# Fitting a helical minibinder to the intracellular domain of MgtE

A proline with a phenylalanine beside it lay at the heart of this site, touched by two of the binder's helices. The target was an MgtE magnesium transporter intracellular domain-containing protein from a Bacilli bacterium, and the binder was 74 residues long.

Target sequence: MDIKKIIPFLDDESLNLLVDKALEGKISESELVYALPFLSQEHITKVYQAIVEKRITFKIEVLLPFMSEALVEDLYSKVINKETDIIDEAVILPFLKPDKIKSMFINYINKL

Starting binder: DAIEELIKAMKEEVKRAVELAVREYGFNKIQIKLFLEGAKRNVKDKIRKLSDDPKYDEIIDEMIEEILEEVLSQ

In silico complex, binder last:
């Protein structure tokens, strides 16, 4: 079966299963990326967590345009605290809320 | 216009993301279109939290069409 051709027609239950299998390494990263436009924020969160926990090697930059504000903030925090090096912090900045950037900067400068 | 400048920055990162999807995951034309439609929806949702002005939806639509044309011409 060519999963990529049927992904646009899958219901939420089927997409849940697809994501679960992808996180188990049984679905290719290419097939998972193909599904991105159809995934719920709950699915996106699971994929994000698997990437930062190094359970899958999916390129985080490809996920970034689909990530919620909360996930973008979590990613940026991990990068600036050197908990991960999977992405350049500058690539994340356009997706951060301006007031969050301000608060993080003020927090940083006050600790010097 | 600060919101227009933010949209332009998001455009560059969306373009980079789809180009990476082509290089690393072998996206074809259908995959590129679907990817960009999903990214467009998310960008619109983020910008709508900053402004209700309908002109930004139009700017985002044009941004995505430009990315599509540029990526498909490669």
């Amino acid at each position: 079966m060519d999963i990529k051709k049927i992904i646009p027609f899958l219901d939420d239950e089927s997409l849940n299963l697809l994501v679960d299998k992808a996180l188990e390494g049984k679905i290719s990263e290419s097939e998972l990326v193909y599904a991105l436009p159809f995934l719920s924020q709950e699915h996106i969160t699971k994929v994000y967590q698997a990437i930062v926990e190094k359970r899958i090697t999916f390129k985080i930059e490809v996920l970034l345009p689909f990530m919620s504000e909360a996930l973008v903030e979590d990613l940026y925090s991990k990068v600036i605290n050197k908990e991960t090096d999977i992405i350049d912090e500058a690539v994340i900045l356009p997706f951060l809320k301006p007031d969050k950037i301000k608060s993080m900067f003020i927090n940083y400068i006050n600790k010097l | 216009d600060a919101i227009e400048e933010l949209i332009k920055a998001m455009k560059e990162e969306v373009k980079r993301a789809v180009e990476l999807a082509v290089r690393e995951y072998g996206f074809n034309k259908i995959q590129i279109k679907l990817f960009l439609e999903g990214a467009k929806r998310n960008v619109k949702d983020k910008i709508r939290k900053l402004s209700d002005d309908p002109k930004y939806d139009e700017i985002i639509d044009e941004m995505i069409e430009e990315i599509l044309e540029e990526v498909l011409s490669q």

All structures and binding effects here were computational estimates, and only experiments could confirm them. In each round, a script made replacements in the best binder so far, which I call the template.

## Round 1: F27L

F27L, in the loop between binder helices 1 and 2, came out ahead in the prediction and became the template. The phenylalanine had rested against target V33, whereas leucine reached both V33 and Y34. Binder A21 also gained contact with target V62. The smaller hydrophobic side chain may have let this end of the binder settle closer.

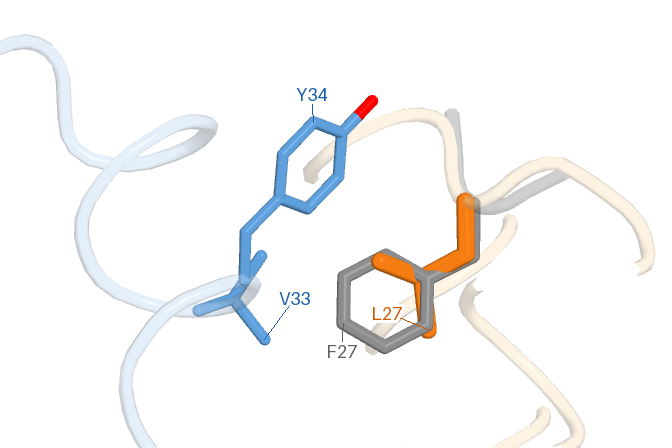
F27L beside target V33 and Y34, with the old side chain in gray, the new one in orange and target residues in blue. Dashes in these pictures mark polar contacts in a single prediction; the text follows the consensus of the predictions, so the two can differ.

## Round 2: A17K and L20F

Together, A17K and L20F on helix 1 fell far behind the template. Binder A17 had sat against target P65, and L20 against target K59, E61 and V62, but the variant could not be placed reliably on the target. Crowding was a plausible cause, although this round could not separate the replacements.

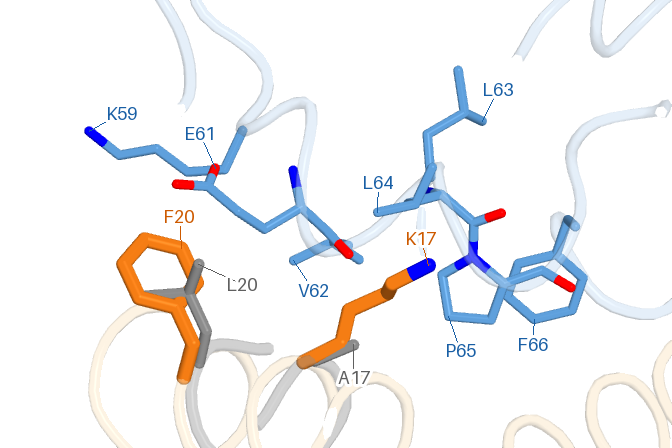
A17K and L20F laid onto the template's pose, near target K59, E61, V62 and P65.

## Round 3: N42Q

N42Q on helix 2 finished about level and was not kept. The asparagine had touched target P65 and F66 and hydrogen-bonded to the P65 backbone. Glutamine, one carbon longer, retained only the F66 contact. The contacts did not explain why that loss cost so little.

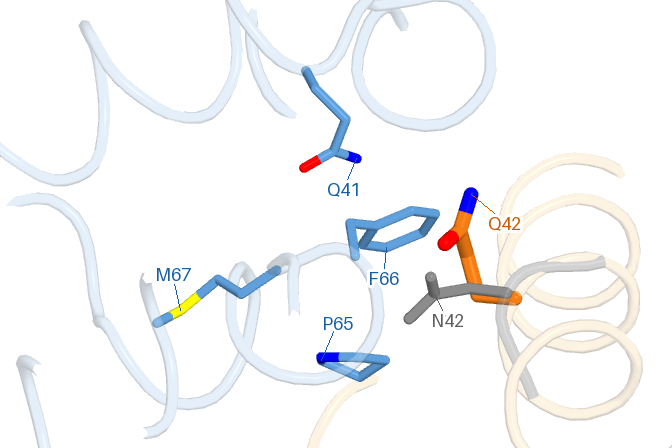
N42Q with target P65, F66 and M67.

## Round 4: A39R

The prediction put A39R, also on helix 2, far behind. The alanine had only grazed target P65 and F66, and with arginine no convincing complex emerged. There was probably too little room for a long, charged side chain over those nonpolar rings.

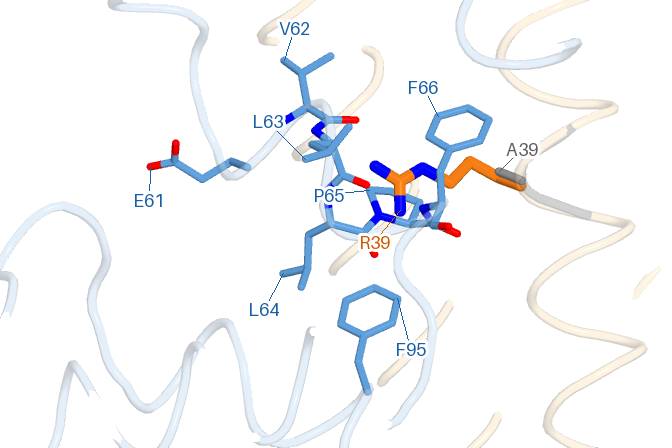
A39R overlaid on the template's pose, near target P65, F66 and F95.

## Round 5: E24Q and Q31L

Pairing E24Q on helix 1 with Q31L on helix 2 left the design behind the template. Binder Q24 made fuller contact with target K59 than the glutamate had, L31 kept the contact with target Y34, and binder V14 picked up target P65. Nothing there clearly explained the setback, though removing a negative charge near K59 could have contributed.

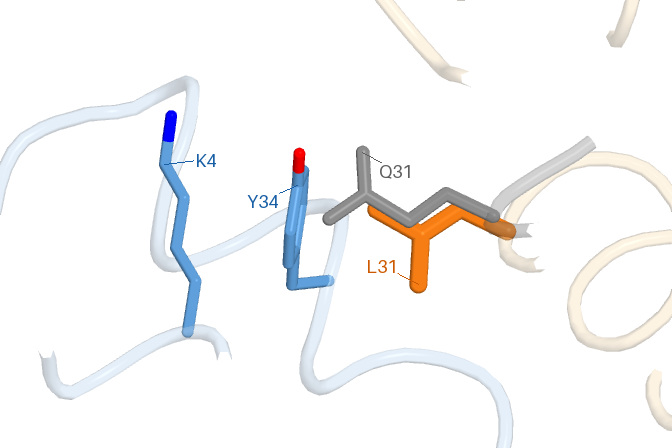
Q31L beside target K4 and Y34.

## Round 6: Y25F and L34M

Y25F on helix 1, combined with L34M on helix 2, came out behind. Binder Y25 had touched target E29, S30, V33, F58, K59 and V62, with a backbone hydrogen bond to S30 and a further bond to the K59 backbone. Phenylalanine, which lacks the hydroxyl, made neither bond and touched only E29, S30 and V33. Binder M34 still met target F38, so the lost contacts pointed toward position 25 without proving it responsible.

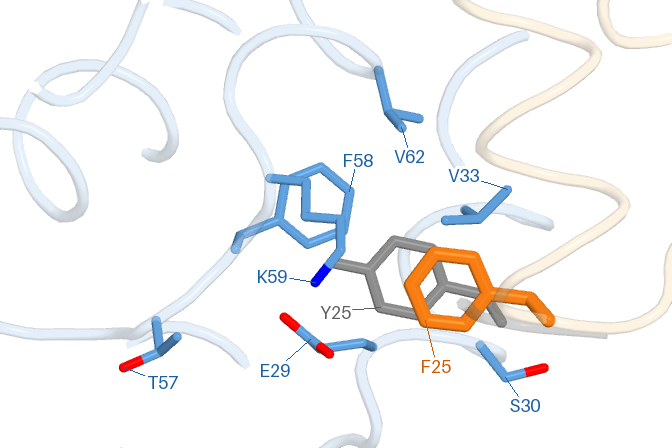
Y25F among target E29, S30, V33, F58 and K59.

## Round 7: L20Y

With L20Y on helix 1, the design dropped far behind in the prediction. Tyrosine kept leucine's contacts with target K59 and V62 but lost E61. Nearby, binder Y25 gained a hydrogen bond to target E29 while losing both its packing and its hydrogen bond with K59. The bulkier residue seemed to have disturbed a well-seated neighbor.

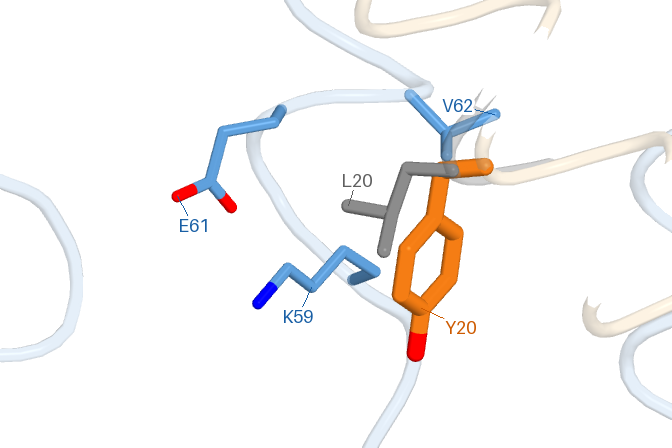
L20Y next to target K59, E61 and V62.

## Round 8: N42K and K46N

The helix 2 pair N42K and K46N trailed the template. Binder K42 still touched target F66 but lost P65, including the hydrogen bond to its backbone. Binder K46 had bonded to the backbone of target M67, whereas the shorter N46 found no stable partner. Since losing the P65 bond had been tolerated in round 3, the cost may have come from position 46, the new charge at 42, or both.

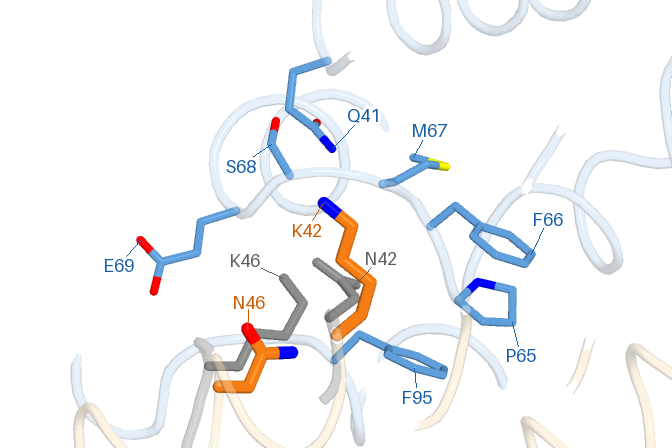
N42K and K46N near target P65, F66, M67 and E69.

## Round 9: Y25E

Y25E ended up behind. Glutamate still touched target E29 and S30 and bonded to the S30 backbone, but it gave up tyrosine's contacts with V33, F58, K59 and V62. It also brought a negative charge close to E29, so repulsion likely compounded the lost packing.

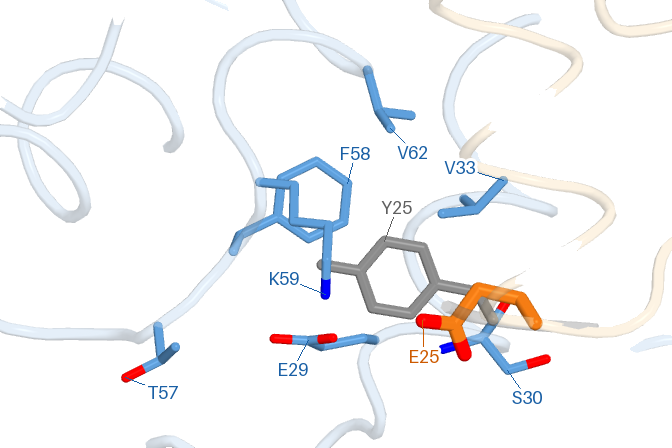
Y25E with target E29, S30, V33 and K59.

## Round 10: A21W

A21W on helix 1 landed far behind. Alanine's methyl group had fitted against target V62, while the tryptophan variant had no dependable docking arrangement. The large double ring presumably could not fit where the helix ran so close to the target.

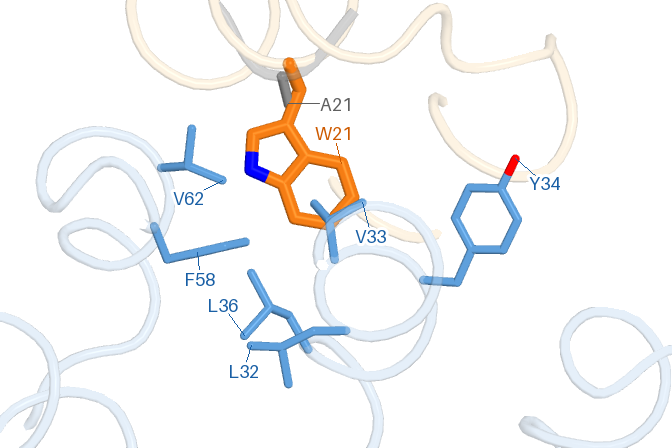
A21W superimposed on the template's pose, near target V33, F58 and V62.

## Round 11: L20F

On its own, L20F came out behind in the prediction. Like tyrosine, phenylalanine kept target K59 and V62 but lost E61. Binder E13 and A21 lost target P94 and V62, respectively, although binder V14 gained P65. Binder Y25 traded its backbone hydrogen bond with target S30 for a bond to E29.

Both aromatic replacements thus appeared to shift helix 1. The setback was smaller than in round 2, suggesting that A17K had added to the damage there.

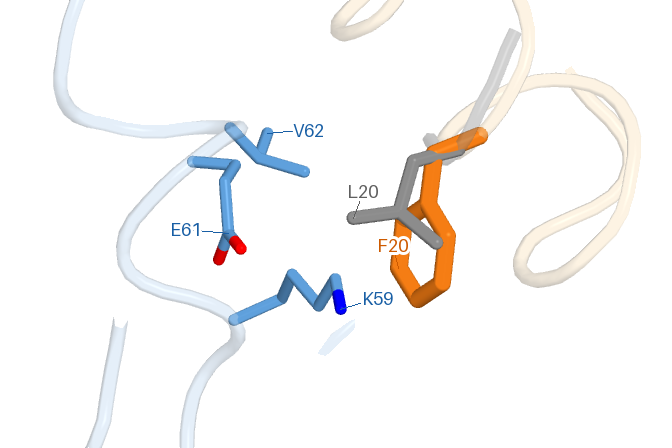
L20F beside target K59, E61 and V62.

## Round 12: L34M

L34M alone ran roughly even with the template, which stayed as it was. Methionine lay against target F38 as leucine had, consistent with their similar size and hydrophobicity, and binder V14 gained target P65. This made Y25F the likely source of the loss in round 6.

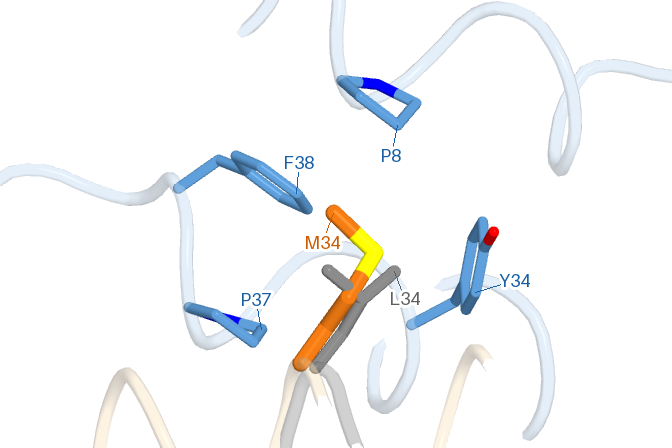
L34M near target Y34, P37 and F38.

## Round 13: L27R

The loop replacement L27R put the design far behind. Leucine had covered target V33 and Y34, and with arginine the binder had no trustworthy placement. That hydrophobic patch probably offered a charged group little in return for shedding its water.

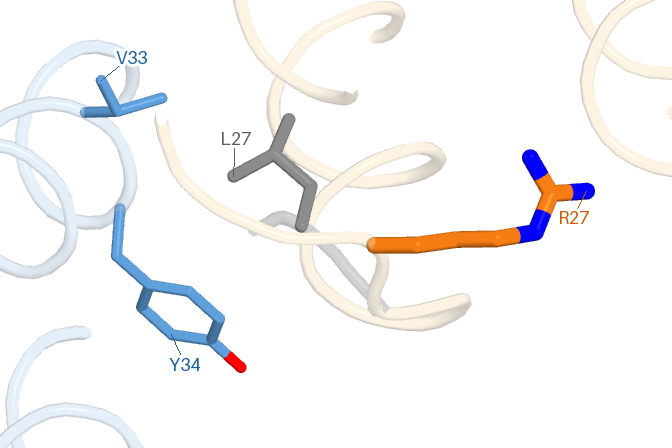
L27R laid onto the template's pose, beside target V33 and Y34.

## Round 14: A17M and L27M

A17M on helix 1 and L27M in the loop together finished behind. Binder M17 reached beyond alanine's partner, target P65, to E61, L64 and F95. However, binder M27 kept target V33 without Y34, and binder Y25 no longer nestled against target S30. Extra contact in one place apparently failed to offset a poorer fit elsewhere, though neither replacement was tested alone.

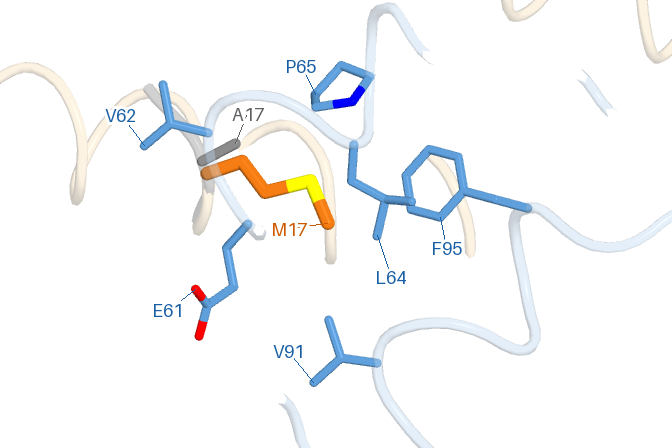
A17M among target E61, L64, P65 and F95.

## Round 15: L6Y and L34E

L6Y on helix 1 plus L34E on helix 2 came out ahead, and both entered the template. Binder L6 had touched target P94 and P98, while tyrosine lay along L96, K97 and P98. Binder E34 kept the contact with target F38, perhaps through its nonpolar stem. Elsewhere, binder K46 gained target E69, while binder M10 and L50 lost target P94 and P98, respectively. The broad ring may have suited that target loop, but the credit belonged to the pair.

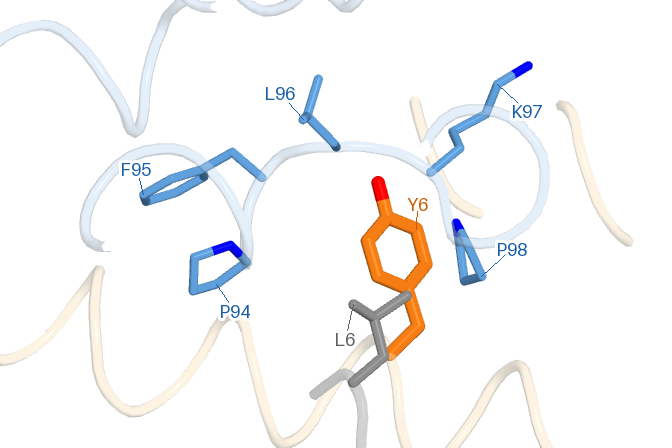
L6Y alongside target P94, L96, K97 and P98.

## Round 16: E13G

E13G on helix 1 moved far ahead in the prediction and was kept. Glutamate had pressed against target P94 and F95, which glycine only brushed. Binder R16 now touched target E61 and formed a salt bridge with it, and binder A17 reached E61 too. Removing a charged side chain from a nonpolar patch may have let the helix seat better, outweighing glycine's usual cost to helix stability.

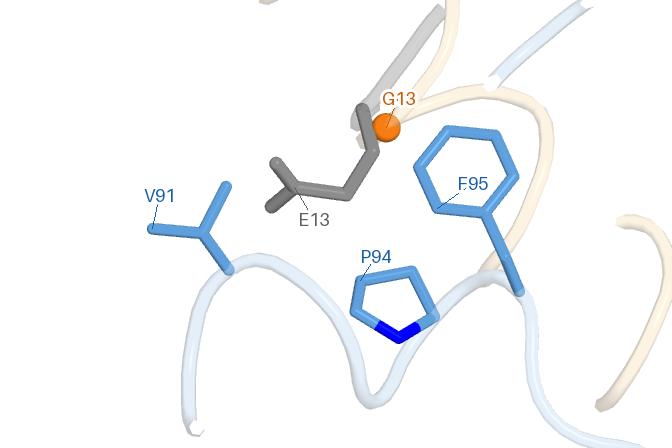
E13G near target V91, P94 and F95.

## What this target wanted from a binder

The best design carried L6Y, E13G, F27L and L34E, and came out far ahead of the starting binder in the prediction.

Final binder: DAIEEYIKAMKEGVKRAVELAVREYGLNKIQIKEFLEGAKRNVKDKIRKLSDDPKYDEIIDEMIEEILEEVLSQ

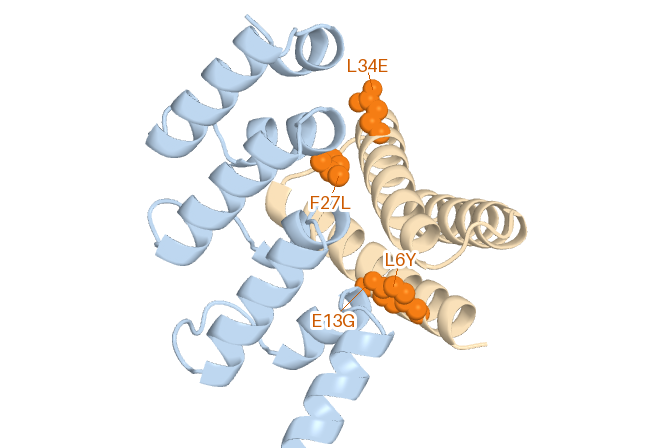
The final complex, with the target in pale blue, the binder in pale orange and the side chains changed from the start as orange spheres.

The predictions favored small residues where the binder passed closest to the target: glycine at 13 by target P94 and F95, and alanine at 17, 21 and 39 around target V62 and P65. They preferred leucine at binder positions 20 and 27, and tyrosine at 25 for its combination of packing and hydrogen bonds. Tyrosine at 6 was favored together with glutamate at 34, a position that also tolerated methionine.

In the final model, binder F35, never varied, lay against target V33, V62, P65 and F66. Binder R41, N42 and K46 hydrogen-bonded to the target backbone, while binder R16 and K49 formed salt bridges with target E61 and E69, respectively.

The predictions disfavored designs with bulky side chains at binder positions 17, 21 or 39, aromatic rings at 20, arginine at 27, or phenylalanine or glutamate at 25.